A glutamate on a loop of the target, a ParA family protein from Stenotrophomonas, stood out at this site: it hydrogen-bonded to the backbone of the starting nanobody's CDR3 while also touching CDR1. The structures and binding effects described here, however plausible, were computed rather than measured.

Target sequence: MTVRLCFLSGKGGVGRTSLALAVASHLSQVDHRRVLLIDQDPQGSAIAWSALADETPFTVSRSRSQGFDIEIIDTPPKLPDPSTLQDADLYIVPTALDAVSYVVFLRTIEFLNRHNKRFIVVANRVNRVRAEHRERLGTPELAEAVIVPERAGFSRAYASGTTIHQIKGRGVASVRFDTLSIVRKIKKEVSL

Starting nanobody: DVQLVESGGGLVQPGGSLRLSCAASGFTNGYYFLGWFRQAPGKEREFIGAITASTGKTYYADSEQGRFTISRDNSKNTLYLQMNSLRPEDTAVYYCAKIFLLALLLGGNYGSAYWGQGTLVTVSS

The two are predicted to dock like this:
Amino acid sequence: MTVRLCFLSGKGGVGRTSLALAVASHLSQVDHRRVLLIDQDPQGSAIAWSALADETPFTVSRSRSQGFDIEIIDTPPKLPDPSTLQDADLYIVPTALDAVSYVVFLRTIEFLNRHNKRFIVVANRVNRVRAEHRERLGTPELAEAVIVPERAGFSRAYASGTTIHQIKGRGVASVRFDTLSIVRKIKKEVSL
Amino acid sequence: DVQLVESGGGLVQPGGSLRLSCAASGFTNGYYFLGWFRQAPGKEREFIGAITASTGKTYYADSEQGRFTISRDNSKNTLYLQMNSLRPEDTAVYYCAKIFLLALLLGGNYGSAYWGQGTLVTVSS
Repeated sequence: MTVRLCFLSGKGGVGRTSLALAVASHLSQVDHRRVLLIDQDPQGSAIAWSALADETPFTVSRSRSQGFDIEIIDTPPKLPDPSTLQDADLYIVPTALDAVSYVVFLRTIEFLNRHNKRFIVVANRVNRVRAEHRERLGTPELAEAVIVPERAGFSRAYASGTTIHQIKGRGVASVRFDTLSIVRKIKKEVSL
Repeated sequence: DVQLVESGGGLVQPGGSLRLSCAASGFTNGYYFLGWFRQAPGKEREFIGAITASTGKTYYADSEQGRFTISRDNSKNTLYLQMNSLRPEDTAVYYCAKIFLLALLLGGNYGSAYWGQGTLVTVSS
């Protein structure tokens, strides 16, 4: 009935919450679905975002409630653990491509594979000018990742309590297209 | 429940060929690799090669270049290992595997895979 999507990363700084908000924005404002974003991060980044907003096109809460087509769970930035892993229809695993983020990402997907979980990967904040990024994008583990370049629009929407479908200015179309690419990948894995 | 069942092992003469099969079931669609390992008596388990579940791209251990070929049939959910020019030192139990993370496996982390029960290959004159 309700589809559950879980954003999962083993460390902070990979853009997890910004991507969760962007996907929630697309599913609600473009696809017109009833979306609940469940903020399970102790830092409360999505709750803080909602407090800045005049009006949100989707509901942000600390807990589940009924009446939604899609639940999006934004989890703490830590390695998954069998005893605490949220049950979900699909896990979305963002990673940055610096060495520390990449190693933690490998640990995260190893865990998900070991427990036979369905997931997709988002290589986030990508800068192809950097040789380190190009090399990691060539690895087997990122061969099917959705690639999201470094985009100011994600942080602008987050900082202003708005969505990527509400911001204006340069790069708006690119941010929306990157988000659509993630949503298209999600739709290949689950029925929304 | 993931299930991996190997078959096709047996006795073969040096220089011969053999094709191993692995029936794979219980996998969710996901981002993983399927592959082959072997273990000779008294030796550690050795990586042979892997194939991506989704795209079919192959990766081989440096020591196995040229003689072994990995392929899969997605319609039958079956993984194959074609072994040619067999030598007595290829005598081993051959395991089909679900590889959780190829990067860690290539770095020596054998905990990054789940194996089937294995099939014995004996290469002897």

That glutamate was Glu141. Each step edited the baseline, meaning the best binder so far.

Step 1 put threonine in place of Lys98, a CDR3 residue that hydrogen-bonded to target Asn116 and the backbone of Asn113. The variant scored below the baseline. No reliable pose emerged, but threonine was probably too short to reach those partners.

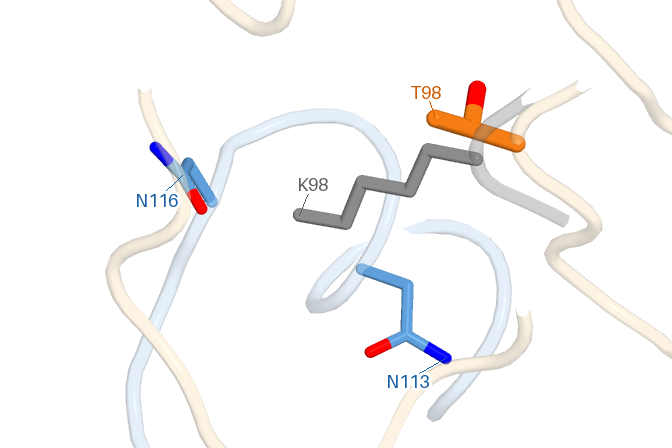
Threonine (orange) in place of binder Lys98 (gray), with target Asn113 and Asn116 (blue). Only one of the repeated predictions is pictured each time, with dashes for its possible hydrogen bonds; only those that persist from model to model count as bonds in the text.

Step 2 tried arginine in place of Leu101 in CDR3, which nestled against target Leu106, Ile109, Glu110 and Glu141. The predicted effect was strongly negative. The binder could not be placed with confidence; a long, charged side chain likely suited this partly hydrophobic spot poorly, despite the nearby glutamates.

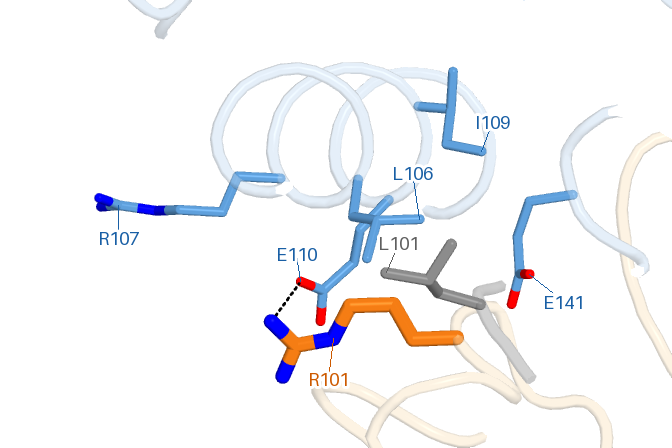
Arginine in place of Leu101, with target Leu106, Ile109, Glu110 and Glu141.

Step 3 combined proline in place of Thr55 with methionine in place of Phe100. In CDR2, Thr55 had touched target Glu144; in CDR3, Phe100 had lain against target Glu110, Asn113 and Arg114, its backbone bonded to Asn113. The pair scored far below the baseline and gave no dependable pose. Proline may have distorted CDR2, or the lost ring may have mattered.

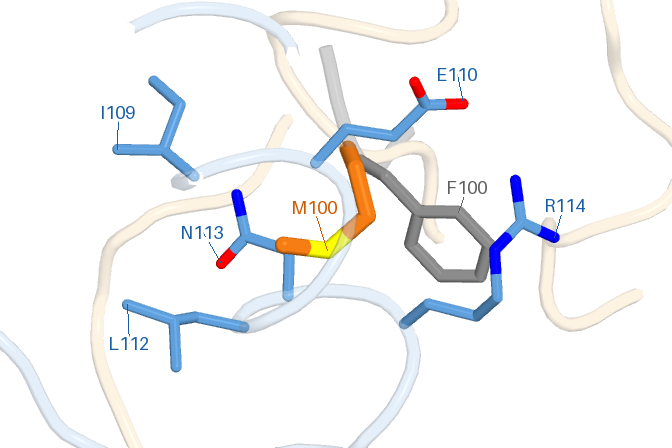
Methionine in place of Phe100, overlaid on the earlier pose, with target Glu110, Asn113 and Arg114.

Step 4 introduced serine in place of Thr55, beside target Glu144. The predicted effect was neutral, and threonine stayed. Serine kept the contact and added side-chain and backbone hydrogen bonds to Glu144, with no evident benefit.

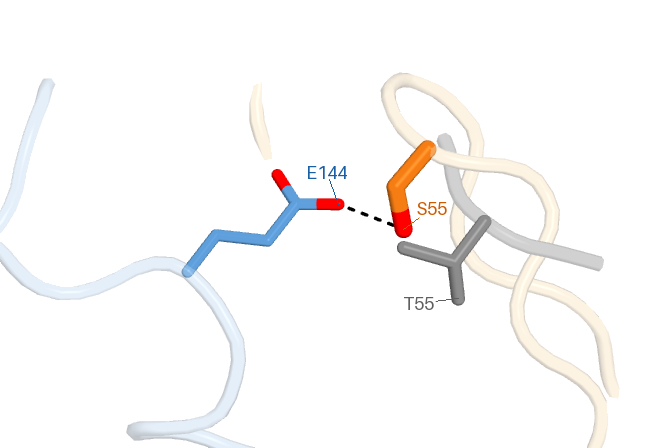
Serine in place of Thr55, with target Glu144.

Step 5 edited CDR1, with serine in place of Asn29 and arginine in place of Tyr31. Asn29 had rested on target Arg118. Tyr31 had touched target Phe119, Glu141 and Glu144, and hydrogen-bonded to Asn113 and the backbone from Pro140 to Ala143. Together the edits had a negative predicted effect. With no trustworthy pose, neither could be singled out.

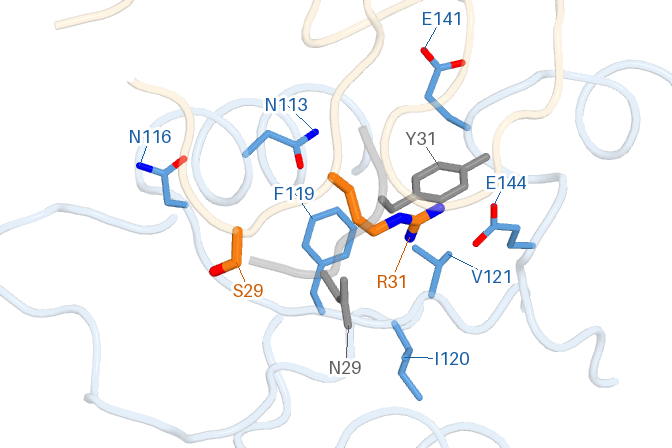
Serine in place of Asn29 and arginine in place of Tyr31, with target Asn113, Phe119, Glu141 and Glu144.

Step 6 paired asparagine in place of Tyr31, the ring against target Phe119, with tyrosine in place of Leu104, a CDR3 residue that only grazed target Glu110. This design scored above the baseline, and both edits were carried forward. Asn31 touched Phe119 and hydrogen-bonded to its backbone, Tyr104 met target Leu106, and the binder's own Leu106 reached target Pro140. Better coverage of the target helix may have helped, though neither edit was isolated.

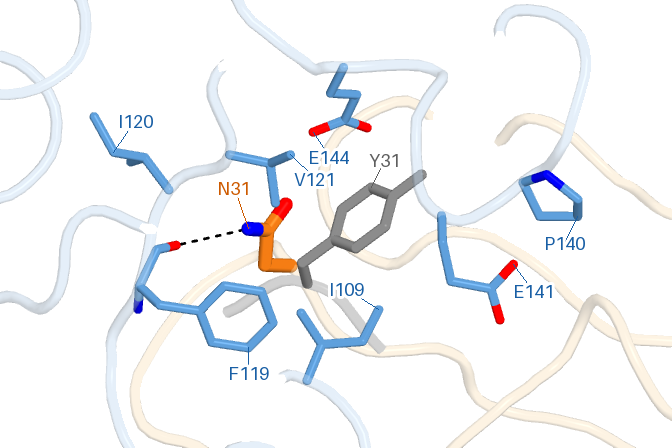
Asparagine in place of Tyr31, with target Phe119, Pro140, Glu141 and Glu144.

Step 7 tested tryptophan in place of Asn31, the partner of target Phe119's backbone. It scored level with the baseline and was not kept. The ring lay against target Phe119, Glu141 and Glu144, so broader packing perhaps offset the lost hydrogen bond.

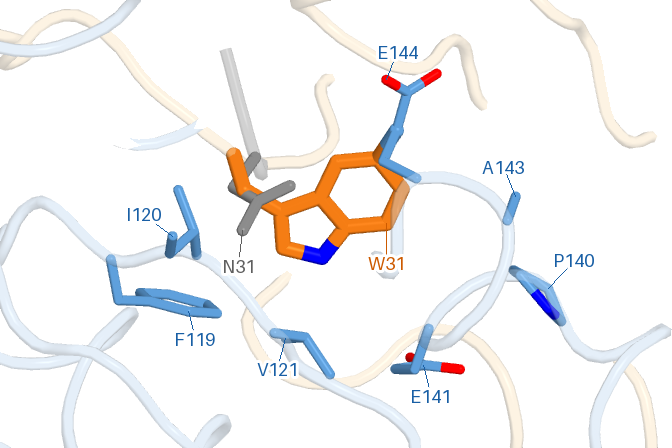
Tryptophan in place of Asn31, with target Phe119, Glu141 and Glu144.

Step 8 put leucine in place of Tyr59, whose ring in CDR2 rested on target Pro140. The result fell far below the baseline. Leucine scarcely reached the proline, and binder Thr28, Phe33 and Ser54 lost contacts with target Asn116, Glu141 and Glu144, respectively. Aromatic rings stack well on proline, and this one may have steadied the wider interface.

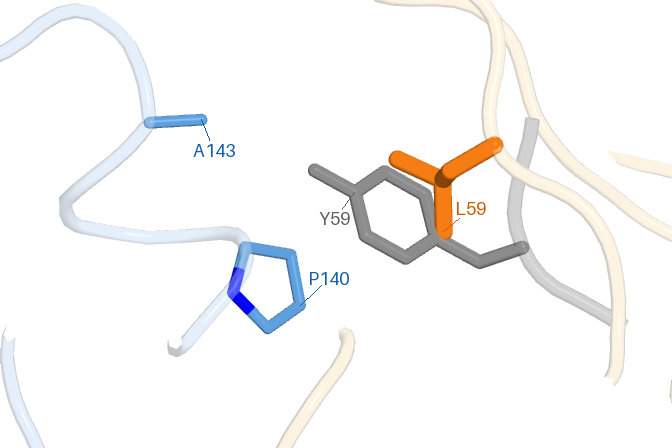
Leucine in place of Tyr59, with target Pro140 and Ala143.

Step 9 used valine in place of Leu101, amid target Leu106, Ile109, Glu110 and Glu141. The predicted effect was strongly positive, and valine joined the baseline. It touched the same residues, while binder Tyr104 gained contact with target Glu110 and a hydrogen bond to the Arg107 backbone. Target Arg114 now bonded to the backbone of binder Gly111 instead of to Ser112, and binder Leu106 left target Pro140. The smaller hydrophobic side chain plausibly let CDR3 settle better against the helix.

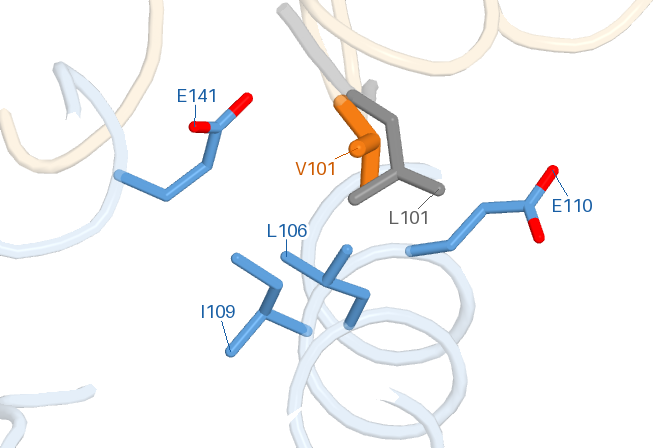
Valine in place of Leu101, with target Leu106, Ile109, Glu110 and Glu141.

Step 10 tried arginine in place of Tyr104, which covered target Leu106 and Glu110 and bonded to the Arg107 backbone. It scored below the baseline. Arginine found no lasting partner, and binder Thr28 and Gly111 lost hydrogen bonds. New contacts from binder Ala103 and Ser112 apparently could not make up for a ring on the helix.

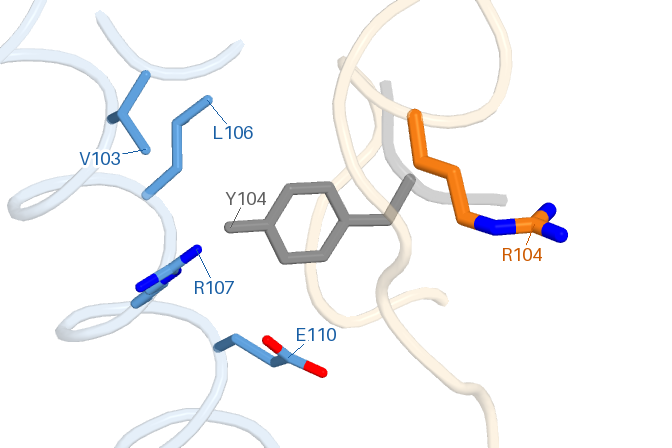
Arginine in place of Tyr104, with target Val103, Leu106, Arg107 and Glu110.

Step 11 combined serine in place of Thr55, by then hydrogen-bonded to target Glu144, with leucine in place of Phe100, which lay along target Glu110, Asn113 and Arg114. The prediction hardly moved, and the baseline stood. Serine bonded to Glu144 and leucine preserved the ring's contacts, although binder Thr28 lost its bonds to target Asn116. Position 100 seemed not to require aromaticity.

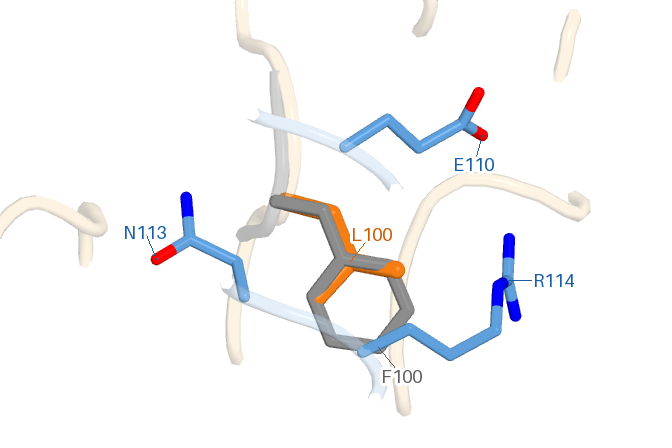
Leucine in place of Phe100, with target Glu110, Asn113 and Arg114.

Step 12 brought asparagine in place of Phe27, a CDR1 residue that brushed target Asn116, and tryptophan in place of Asn31, beside target Phe119. With a neutral predicted effect, neither was retained. Asn27 made no stable contact, while Trp31 again met target Phe119, Glu141 and Glu144. Hydrogen bonds from binder Gly26 and Thr28 to Asn116 disappeared, perhaps balanced by new ones from binder Thr52 and Thr55 to Glu144.

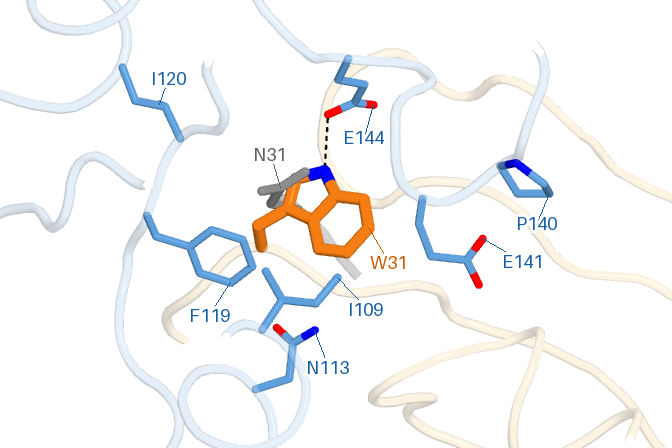
Tryptophan in place of Asn31, with target Asn113, Phe119, Glu141 and Glu144.

Step 13 set valine in place of Tyr59, the ring on target Pro140. Here the predicted effect was negative. Valine had no persistent target contact, and binder Ser112 lost its bond to target Glu110. Like leucine, it was probably too short to cover the proline, though the contacts did not explain why leucine fared worse.

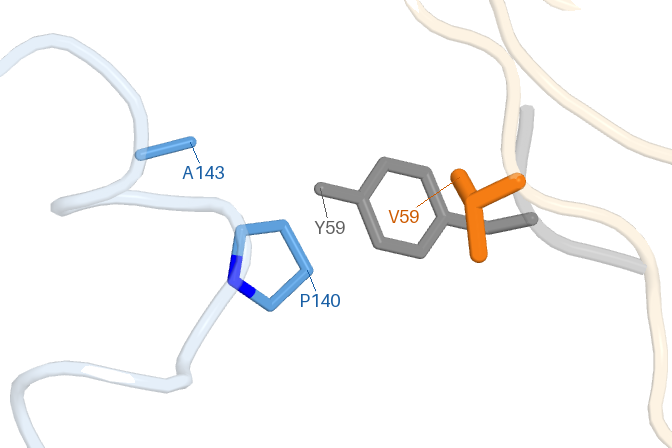
Valine in place of Tyr59, with target Pro140 and Ala143.

Step 14 put tyrosine in place of Asn31, next to target Phe119, and serine in place of Thr52, a CDR2 residue that skimmed target Glu144. The variant scored about even with the baseline, which stayed. Tyr31 touched target Phe119, Ile120 and Glu144, its backbone bonding to Asn113. Ser52 held no contact, and binder Ser54 and Thr55 lost hydrogen bonds to Glu144, possibly cancelling the added packing.

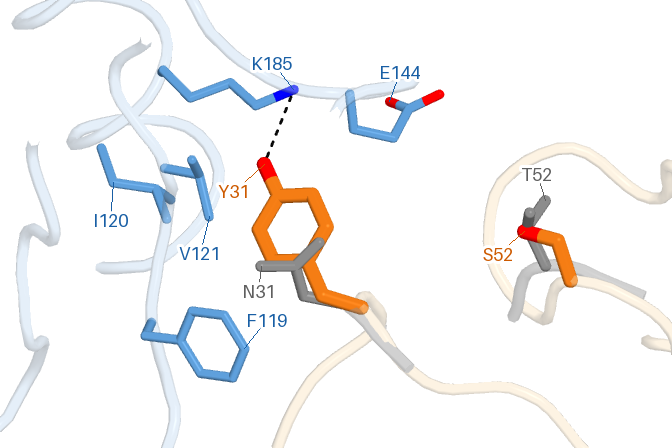
Tyrosine in place of Asn31 and serine in place of Thr52, with target Phe119, Ile120 and Glu144.

Step 15 tested tyrosine in place of Phe33, which sat in CDR1 against target Pro140 and Glu141. It came in below the baseline. Tyrosine still touched Pro140 and hydrogen-bonded to its backbone but lost Glu141, suggesting that the hydroxyl shifted the ring.

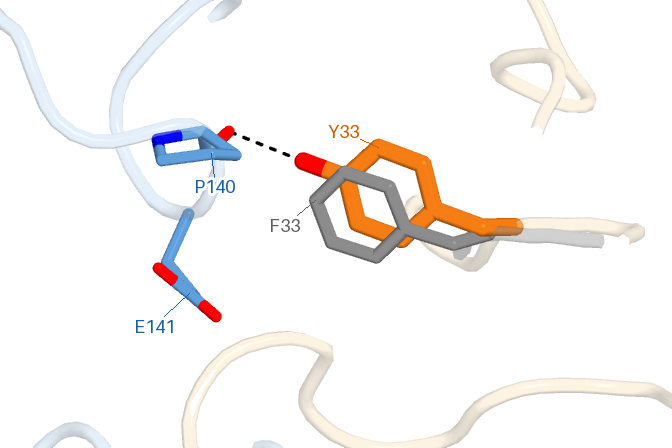
Tyrosine in place of Phe33, with target Pro140 and Glu141.

The best design came from step 9 and scored far above the start in predicted binding. It carried asparagine in place of Tyr31, valine in place of Leu101 and tyrosine in place of Leu104.

Final nanobody: DVQLVESGGGLVQPGGSLRLSCAASGFTNGNYFLGWFRQAPGKEREFIGAITASTGKTYYADSEQGRFTISRDNSKNTLYLQMNSLRPEDTAVYYCAKIFVLAYLLGGNYGSAYWGQGTLVTVSS

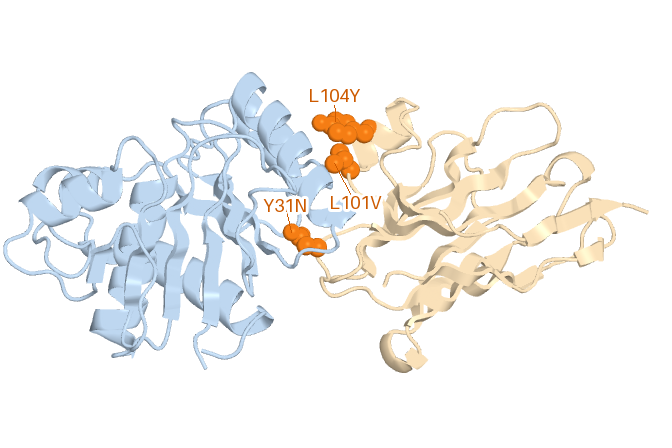
The final complex, with the target pale blue, the binder pale orange and the changed side chains as orange spheres.

Against the target helix, the predictions favored a compact hydrophobic valine at binder position 101 and a tyrosine at 104, with lysine at 98 reaching target Asn113 and Asn116. Around target Pro140 and Glu141, they favored phenylalanine at binder position 33 and tyrosine at 59, alongside the CDR3 backbone bonds to the glutamate. Other binder positions were more tolerant: 31 accepted asparagine or tryptophan, 55 either small hydroxyl side chain, and, in paired edits, 31 took tyrosine and 100 leucine. The predictions disfavored arginine at 101 or 104, a short side chain at 98, aliphatic replacements at 59 and an added hydroxyl at 33.